Target, an ArsC family transcriptional regulator from Robiginitomaculaceae: MQFYGLKTCDTCRKAQKELRGAGREFAVIDVRADGVSTEKLQIWAGKTGWNTLLNTRSTSWRNLDATDKDQMDEARAIKLMTKNPTLIKRPVIELGAVLLVGWNPQTKQALGL

Starting antibody Fv, numbered sequentially along each chain: VH: EVQLVESGGGLVQPGGSLRLSCAASGFTFSDYFMSWVRQAPGKGLEWVSVIDTEGYTEYADSVKGRFTISRHNSKNTLYLQMNSLRAEDTAVYYCARDEGYLDVWGQGTTVTVSS VL: DIVMTQSPSFLSASVGDRVTITCRASQGVFNFLAWYQQKPGKAPKLLIYAATILQSGVPSRFSGSGSGTEFTLTISSLQPEDFATYYCQQSWGSLRLTFGQGTKLEIK

Backbone model:
């Protein structure tokens, strides 16, 4: 199980505590420090849609020029998320072939929490 | 569990001021954008203001320059300072946790602006 | 601002009916669209986010569809507790949110 998050994200820290408290083992990947490849983001977008991955409630989104947001599509979103990893919703959890986005009741249910 | 509770509503004269508070519990308040949404009697929902995790703010044009949203993360509290109040500001005011969609709402606090 | 327009503004239906409410955006919002239910004297409740994703605890008779500029909320078999006012809301582009004017669903 792969856990993608940010060290500065309290929700990610709480999620990791809940997973460890339930006896789950996982690798932790910091999306800013370790990065997320374009190829990985293409796979994720294929599973969930790029607009499900894109965090429009982030300071990185607020700071983008209007031209960066114009005519948004999958290729542009992936490029922006590759360059600005804080645009990726967090956490993202790879559980085998299953991809879970966000720390919400649906994600917890899928993890047996 | 996850809860938002507004307070500070009341009756105020036109031109007066009022400060609303929203107490948050059951989640990591500092990680979330927070919004105020209002609803005038018999009317629809109107977004009022948002504050991001670093204190950046945006306002509806109808309240810009008169209202100030703020937050105190260590107290898990959101505020709305309302100045120069007008009759058209009469509404129920909700605080909401903002993910782009508003997944947690308070019960609302009523503000009445009347002479 | 992106203007959200709901249709119809008022709908009368019977228990068991299939109900459809539409929402149009003045410009494309992709899937950054949410639906809310509000009962009299109560705060709104999130039903659907990202146009199609059902919020936890919401009955499966609710569904959302659409993208871009046109969106639909469907109730497959109306229940007595579903009589309420429904709002769509967009969150694309900026921090500013806009709501539709609402659709009041009443018992026939």
């Amino acid at each position: 199980m792969q856990f993608y998050g940010l060290k500065t994200c309290d929700t990610c820290r709480k999620a990791q505590k809940e997973l460890r408290g339930a006896g789950r083992e996982f690798a932790v990947i910091d999306v800013r420090a370790d990065g997320v490849s374009t190829e990985k983001l293409q796979i994720w977008a294929g599973k969930t849609g790029w607009n499900t991955l894109l965090n429009t409630r982030s300071t990185s989104w607020r700071n983008l020029d209007a031209t960066d947001k114009d005519q948004m599509d999958e290729a542009r979103a992936i490029k922006l998320m590759t360059k600005n990893p804080t645009l990726i919703k967090r956490p993202v959890i790879e559980l085998g072939a299953v991809l879970l986005v966000g720390w919400n009741p649906q994600t917890k249910q899928a993890l047996g929490l | 569990e996850v809860q938002l509770v507004e307070s500070g509503g009341g009756l105020v004269q036109p031109g007066g001021s009022l400060r609303l508070s929203c107490a948050a519990s059951g989640f990591t308040f500092s990680d979330y954008f927070m919004s105020w949404v209002r609803q005038a009697p018999g009317k629809g929902l109107e977004w009022v203001s948002v504050i991001d995790t670093e204190g950046y703010t945006e306002y509806a044009d109808s309240v810009k320059g008169r209202f100030t949203i703020s937050r105190h993360n260590s107290k898990n509290t959101l505020y709305l300072q309302m100045n120069s109040l007008r009759a058209e500001d009469t509404a129920v005011y909700y605080c909401a946790r903002d993910e782009g969609y508003l997944d947690v709402w308070g019960q609302g606090t009523t503000v009445t602006v009347s002479s | 601002d992106i203007v959200m327009t709901q249709s119809p503004s008022f709908l009368s239906a019977s228990v068991g009916d299939r109900v459809t409410i539409t929402c149009r955006a003045s410009q494309g919002v992709f899937n950054f669209l949410a639906w809310y239910q509000q009962k009299p004297g109560k705060a709104p409740k999130l039903l659907i986010y990202a146009a199609t994703i059902l919020q936890s605890g919401v009955p499966s008779r609710f569904s959302g569809s659409g993208s871009g500029t046109e969106f639909t909320l469907t109730i497959s078999s109306l229940q007595p507790e579903d009589f309420a006012t429904y709002y769509c809301q967009q969150s694309w582009g900026s921090l500013r949110l806009t709501f539709g004017q609402g659709t009041k669903l009443e018992i026939k």

All structures and effects on binding described here were computed, not measured.

## Design 1: VL F30G and Y49R

Combining F30G in CDR-L1 with the framework substitution Y49R was predicted to weaken binding sharply relative to the starting design, which remained the template. VL Phe30 had packed against target Trp50, whereas VL Tyr49 had only grazed target Asn104. The variant could not be placed reliably on the target. Removing an aromatic partner for Trp50 was a plausible cause, although the added charge may also have mattered.

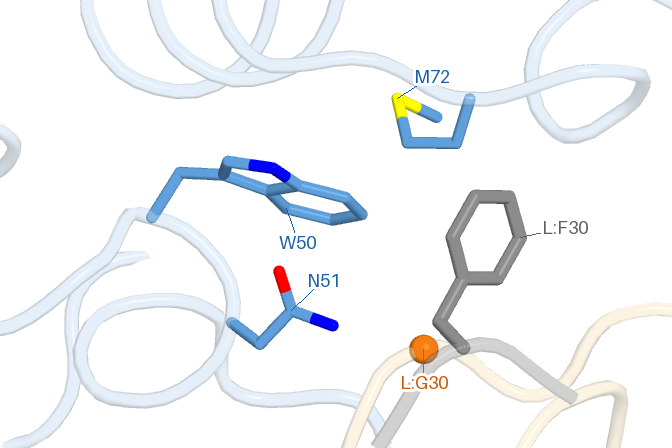
VL F30G near target Trp50, Asn51 and Met72, with the old side chain in gray, the new one in orange and target residues in blue. The close-ups each come from a single predicted structure, whose polar contacts are dashed; the text follows the consensus of the predictions, so the two can differ.

## Design 2: VH F33D and E54D

With F33D in CDR-H1 and E54D in CDR-H2, predicted affinity was essentially unchanged, and the template was retained. VH Asp33 formed a salt bridge with target Arg57, replacing the phenylalanine's packing against Arg57 and Ser58. VH Asp54 lost the glutamate's contact with target Thr59, and several other contacts with target Thr56 and Arg57 disappeared. The new charge pair may have offset these losses.

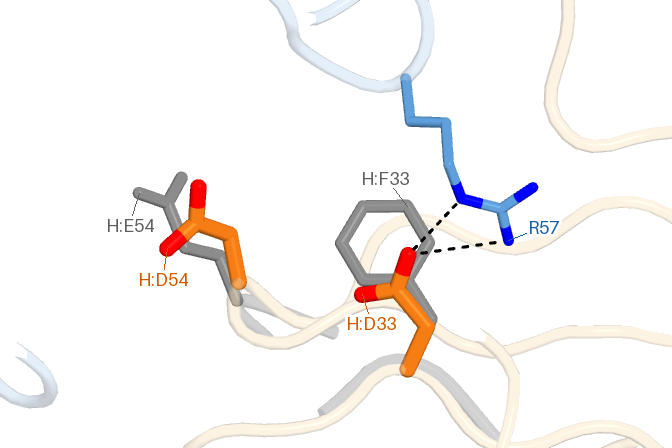
VH F33D and E54D with target Arg57, showing the old binder laid onto the new pose.

## Design 3: VH D31I and Y32V

The CDR-H1 pair D31I and Y32V came out ahead in the prediction and became the template. VH Asp31 had lain at the edge of target Cys9 and Asp10, and Ile31 still only brushed Asp10. VH Val32 lost the tyrosine's marginal contact with target Thr11. These contacts did not explain the gain, though removing a negative charge near Asp10 may have relieved repulsion.

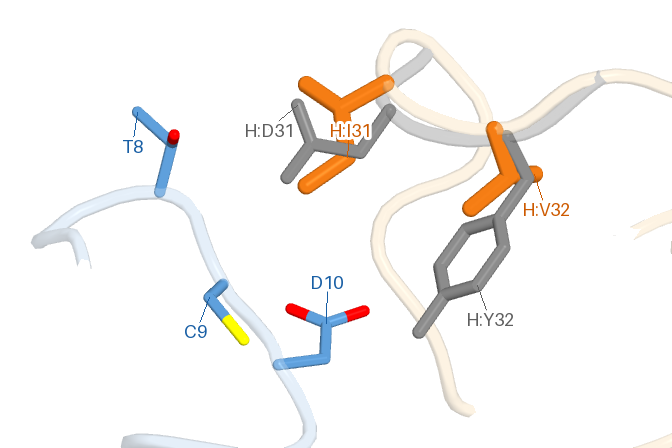
VH D31I and Y32V near target Thr8, Cys9 and Asp10, with the old binder laid onto the new pose.

## Design 4: VH D98N and VL N31G

Predicted binding was much weaker with VH D98N in CDR-H3 and VL N31G in CDR-L1, and neither was kept. In the template, VH Asp98 formed a salt bridge with target Arg57, and VL Asn31 packed against target Asn51. No dependable model of the variant complex emerged. The substitutions removed the charge behind the first interaction and the side chain behind the second, so either could have been responsible.

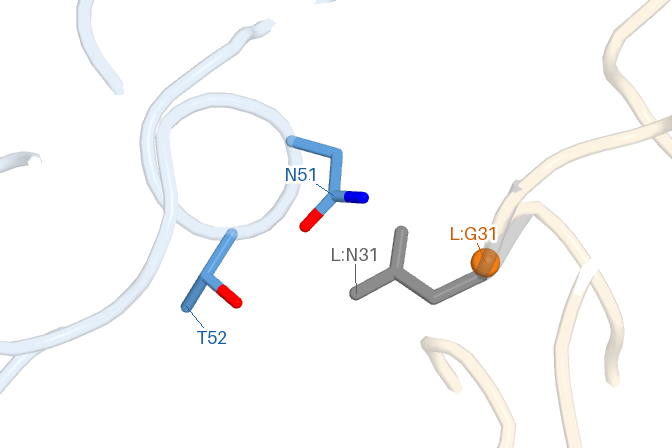
VL N31G near target Asn51 and Thr52, with the variant laid onto the template's pose.

## Design 5: VL A50S

A50S in CDR-L2 left predicted affinity about the same and was not adopted. Neither alanine nor serine at VL position 50 made a consistent contact with the target, so the added hydroxyl apparently had little to contribute.

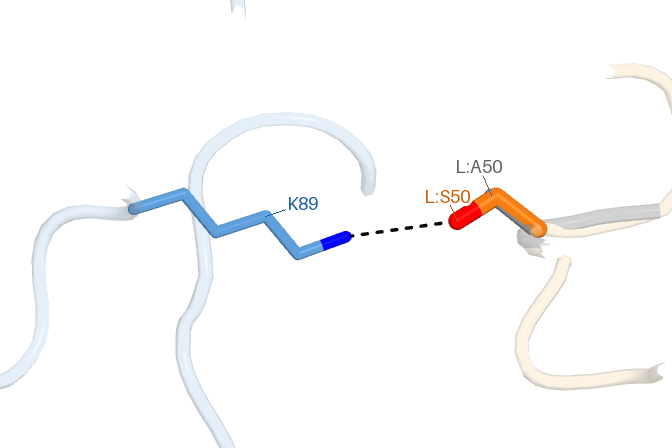
VL A50S shown with target Lys89.

## Design 6: VH D52P and VL I53Q

The design carrying VH D52P in CDR-H2 and VL I53Q in CDR-L2 was predicted to bind far more weakly and was discarded. VH Asp52 had formed a salt bridge with target Arg62, while VL Ile53 had no regular partner. The variant's position on the target was uncertain. Proline removed a charge and may have distorted CDR-H2, but its effect was not separated from that of I53Q.

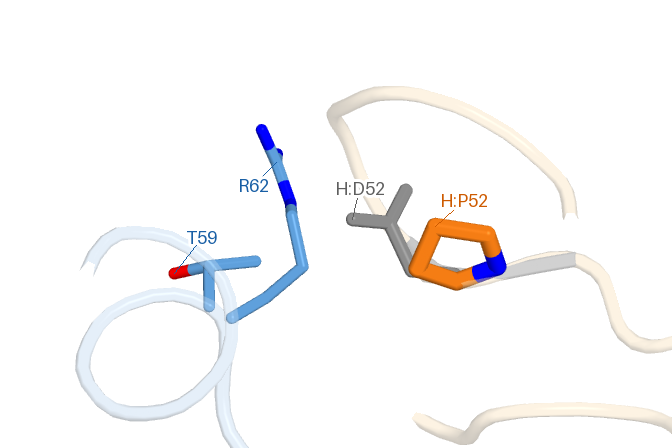
VH D52P near target Thr59 and Arg62, with the variant laid onto the template's pose.

## Design 7: VH F33Y and E99Y

Predicted affinity increased with F33Y in CDR-H1 and E99Y in CDR-H3, and both entered the template. VH Tyr33 preserved the ring packing against target Arg57. VH Glu99 had scarcely reached Arg57, whereas Tyr99 packed against target Asn104 and Pro105, where a loop meets a helix. Tyrosine offers a broad face well suited to a proline ring.

Elsewhere, VH Ile31 gained packing against target Thr11 and Lys14, and VH Tyr101 gained a hydrogen bond to target Gln106. The salt bridge between VH Asp52 and target Arg62 was lost, suggesting that it was dispensable in this setting. The gain probably reflected the wider contact surface and could not be assigned to either substitution alone.

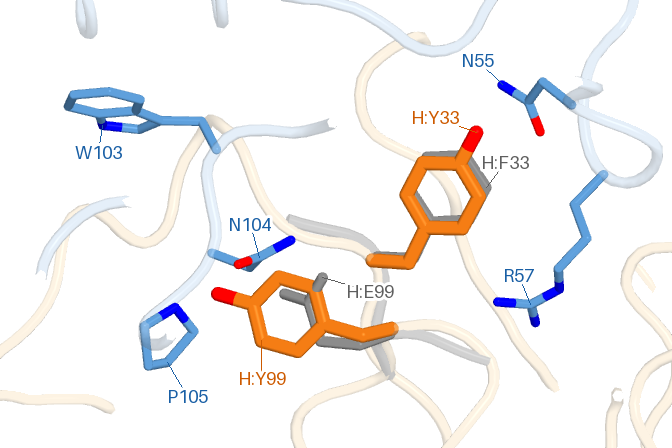
VH E99Y and F33Y near target Arg57, Trp103, Asn104 and Pro105, with the old binder laid onto the new pose.

## Design 8: VH Y33Q and Y101F

Y33Q in CDR-H1 together with Y101F in CDR-H3 came out far behind in the prediction, leaving the template unchanged. The substitutions removed the VH Tyr33 ring that lay against target Arg57 and the VH Tyr101 hydroxyl suited to bonding with target Gln106. No reliable complex was obtained. A ring at position 33 had been replaceable in design 2, but by an aspartate whose charge pairing glutamine could not reproduce. Either loss may have contributed.

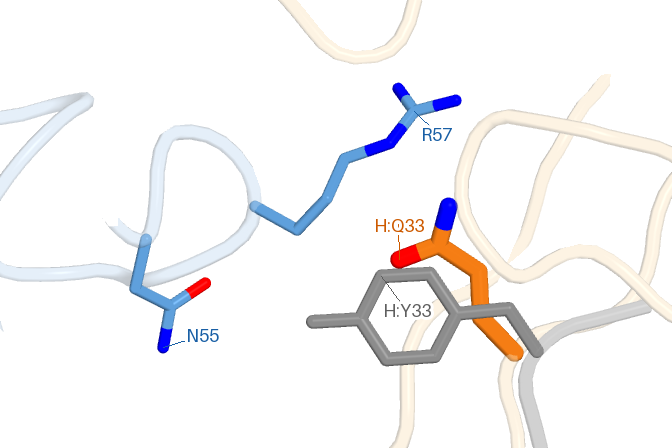
VH Y33Q near target Asn55 and Arg57.

## Design 9: VL F30Y

F30Y in CDR-L1 was predicted to strengthen binding and was carried forward. Like the phenylalanine, VL Tyr30 packed against target Trp50 and Met72, and it added a hydrogen bond to the Met72 backbone. Because this was the only substitution, the hydroxyl was the likely source of the gain, engaging a backbone group in a target loop without sacrificing hydrophobic contact.

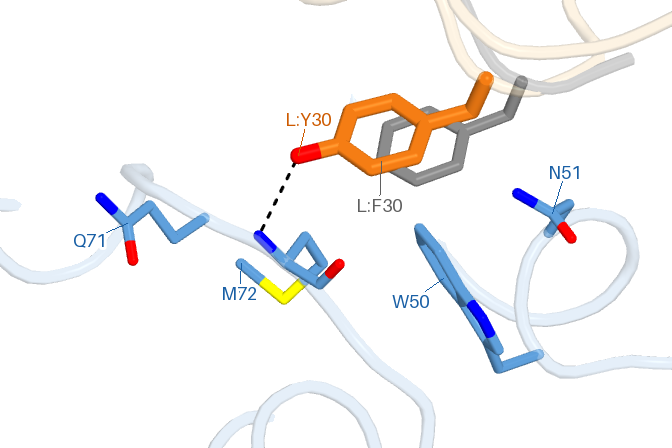
VL F30Y near target Trp50, Asn51, Gln71 and Met72.

## Design 10: VH I31L

Predicted affinity decreased with I31L in CDR-H1, so isoleucine was retained. VH Leu31 packed against the same helical target residues, Asp10, Thr11 and Lys14, but the neighboring VH Ser30 lost its hydrogen bond to Lys14. The two side chains are equal in size and differ in branching, suggesting that isoleucine's shape positioned this stretch of the loop better.

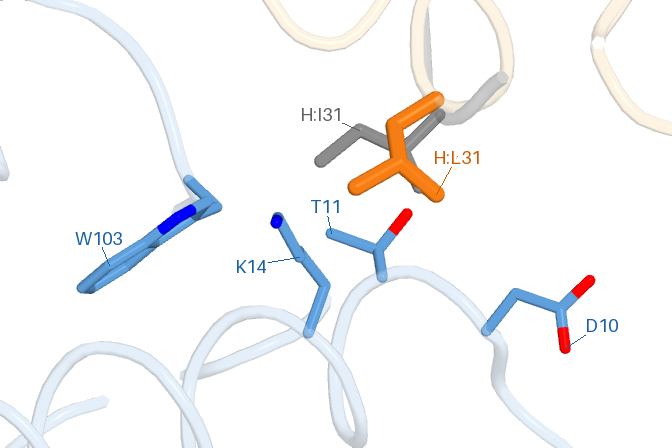
VH I31L near target Asp10, Thr11, Lys14 and Trp103.

## Design 11: VH T28N and I31H

The CDR-H1 substitutions T28N and I31H were predicted to weaken binding greatly and were rejected. VH Asn28 exchanged the threonine's packing against target Lys14 for a hydrogen bond to target Glu18. VH His31 still packed against target Thr11 and Lys14, but no longer against Asp10. VL Asn31 also gained a hydrogen bond to target Asn51. The new polar contacts apparently did not compensate for poorer packing along the helix, although the two substitutions were not tested separately.

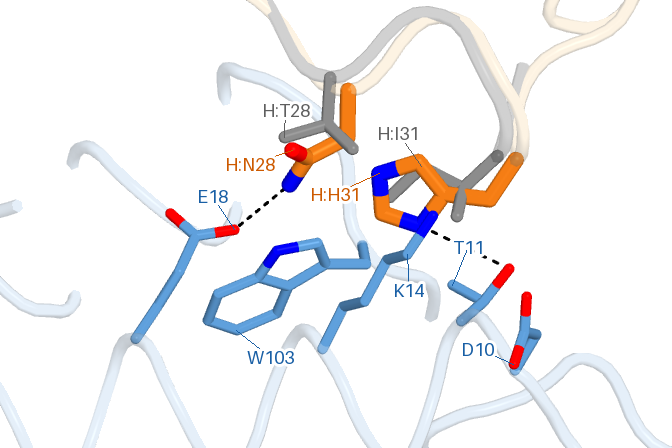
VH I31H and T28N near target Asp10, Thr11, Lys14 and Glu18.

## Design 12: VH S30G

S30G in CDR-H1 made little difference to predicted binding, and the template stood. VH Gly30 lost the serine's hydrogen bond to target Lys14 and made no steady contact of its own. That bond therefore seemed to contribute little, and its loss alone was unlikely to explain design 10.

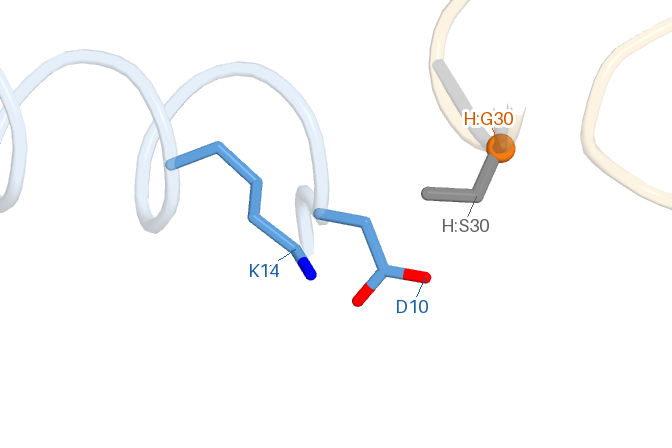
VH S30G near target Asp10 and Lys14.

## Design 13: VH D98Y

Predicted affinity fell steeply with D98Y in CDR-H3, which was not kept. The substitution removed the salt bridge from VH Asp98 to target Arg57, and the complex could not be modelled with confidence. The bulk of tyrosine may have interfered, but the similar outcome of design 4, which included the nearly isosteric asparagine, was consistent with a need for negative charge here.

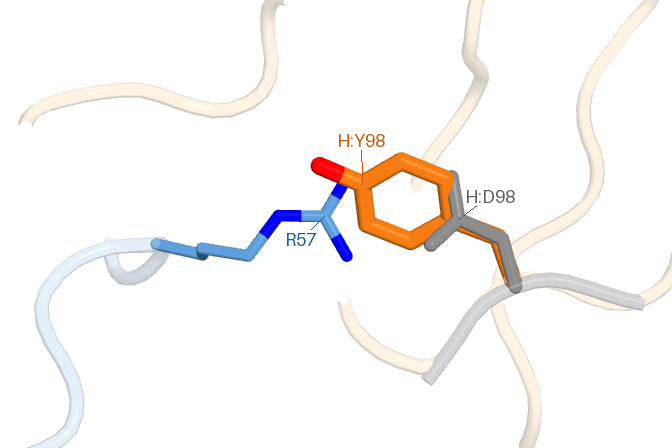
VH D98Y near target Arg57, with the variant laid onto the template's pose.

## Design 14: VL G93F

With G93F in CDR-L3, the Fv was predicted to bind much more weakly, and glycine was retained. The backbone of VL Gly93 had formed hydrogen bonds with target Thr56 and Trp61. The variant had no well-defined binding mode. A large side chain may have blocked this close approach or disfavored a backbone conformation available to glycine.

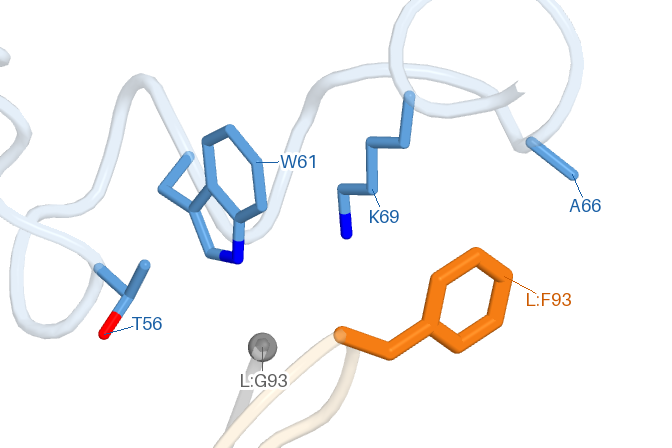
VL G93F near target Thr56, Trp61, Ala66 and Lys69.

## Design 15: VL G93Q and S94N

The CDR-L3 pair G93Q and S94N fell far behind the template in the prediction and was dropped. VL Gln93 made no consistent target contact, losing the glycine's backbone hydrogen bonds to target Thr56 and Trp61. VL Ser94 had bonded through its backbone to target Arg57 and to the Thr56 backbone, whereas Asn94 instead packed against target Arg62. Alongside design 14, this suggested that CDR-L3 needed a precise backbone fit, though the separate effect of S94N was unknown.

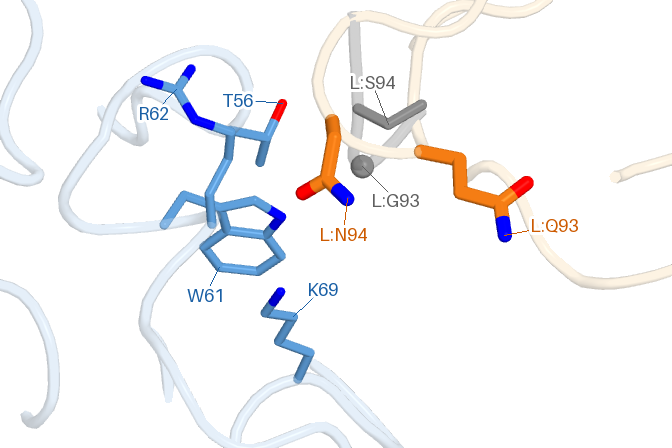
VL S94N and G93Q near target Thr56, Trp61, Arg62 and Lys69.

## Design 16: VL S91K

S91K in CDR-L3 caused a large decrease in predicted affinity and was not adopted. VL Ser91 had made only slight contact with target Arg57, and the lysine variant could not be positioned reliably. A long, positively charged side chain could have crowded or repelled the arginine, or competed with it for VH Asp98.

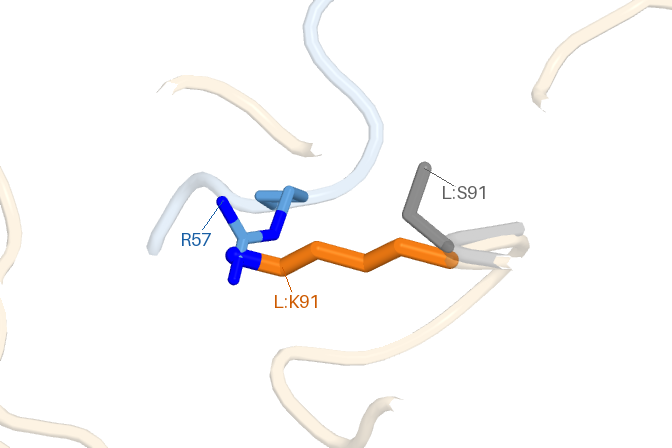
VL S91K near target Arg57, with the variant laid onto the template's pose.

## Design 17: VL Y30M

Predicted binding was far weaker with Y30M in CDR-L1, so tyrosine stayed in the template. VL Met30 packed against target Trp50 and Asn51 but lost both the packing and the backbone hydrogen bond at target Met72. VL Asn31 also ceased to pack against Asn51. Hydrophobicity alone thus seemed insufficient: in keeping with designs 1 and 9, the site appeared to favor a ring spanning Trp50 and Met72.

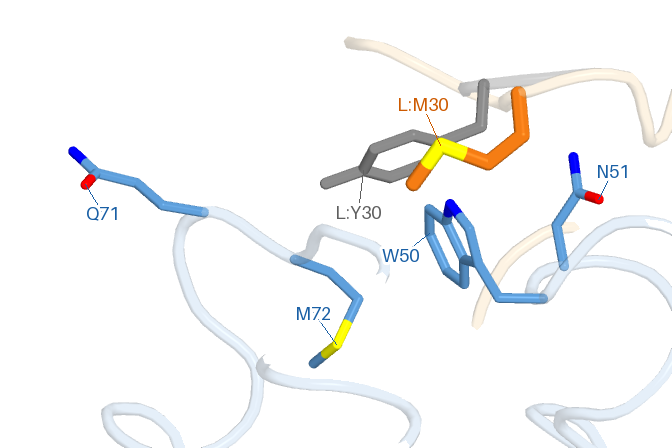
VL Y30M near target Trp50, Asn51, Gln71 and Met72.

## Design 18: VL F32D

The design with F32D in CDR-L1 was predicted to bind more tightly and became the template. VL Phe32 had packed against target Asn51, whereas Asp32 formed a hydrogen bond with it, as did the backbone of the adjacent VL Asn31. VH Tyr33 lost a hydrogen bond to the backbone of target Arg57. The net gain suggested that the polar amide of Asn51 was better matched by a hydrogen-bond acceptor than by a nonpolar ring.

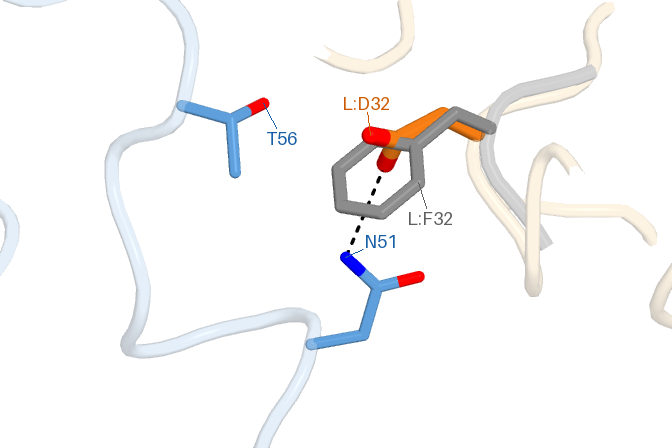
VL F32D near target Asn51 and Thr56.

## Best design and target preferences

Design 18 was the best overall, with a confidently modelled interface and much stronger predicted binding than the starting Fv. It carried VH D31I, Y32V, F33Y and E99Y, and VL F30Y and F32D.

Final sequence: VH: EVQLVESGGGLVQPGGSLRLSCAASGFTFSIVYMSWVRQAPGKGLEWVSVIDTEGYTEYADSVKGRFTISRHNSKNTLYLQMNSLRAEDTAVYYCARDYGYLDVWGQGTTVTVSS VL: DIVMTQSPSFLSASVGDRVTITCRASQGVYNDLAWYQQKPGKAPKLLIYAATILQSGVPSRFSGSGSGTEFTLTISSLQPEDFATYYCQQSWGSLRLTFGQGTKLEIK

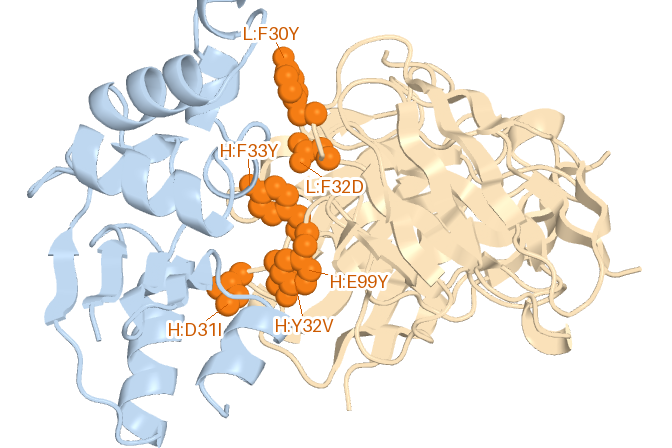
The final complex, with the target in pale blue, the binder in pale orange and side chains that differ from the start as orange spheres.

Around target Arg57, the predictions favored a negative charge at VH 98, with Tyr33 of VH and Leu95 of VL packing against the arginine. They also favored a CDR-L3 that could bond through its backbone to target Thr56, Arg57 and Trp61, with glycine at VL 93 and a small residue at VL 91. At target Trp50 and Met72, the preferred partner was a tyrosine at VL 30, supplying both a ring and a hydroxyl, while VL Trp92 packed against the same patch. Target Asn51 was better served by aspartate than by phenylalanine at VL 32.

Along the helix bearing target Asp10, Thr11 and Lys14, the predictions favored the β-branched, hydrophobic isoleucine at VH 31. Tyrosines at VH 99, VH 101 and VL 49 covered target Asn104 to Gln106, and VH Tyr56 lay against target Arg62, although their individual contributions were not isolated. The small changes tried at VH 30 and VL 50 mattered little.

The predictions argued against removing the charge at VH 98, placing lysine beside target Arg57, adding a bulky side chain at VL 93, replacing the ring at VL 30, or giving up close CDR-H1 packing for peripheral hydrogen bonds.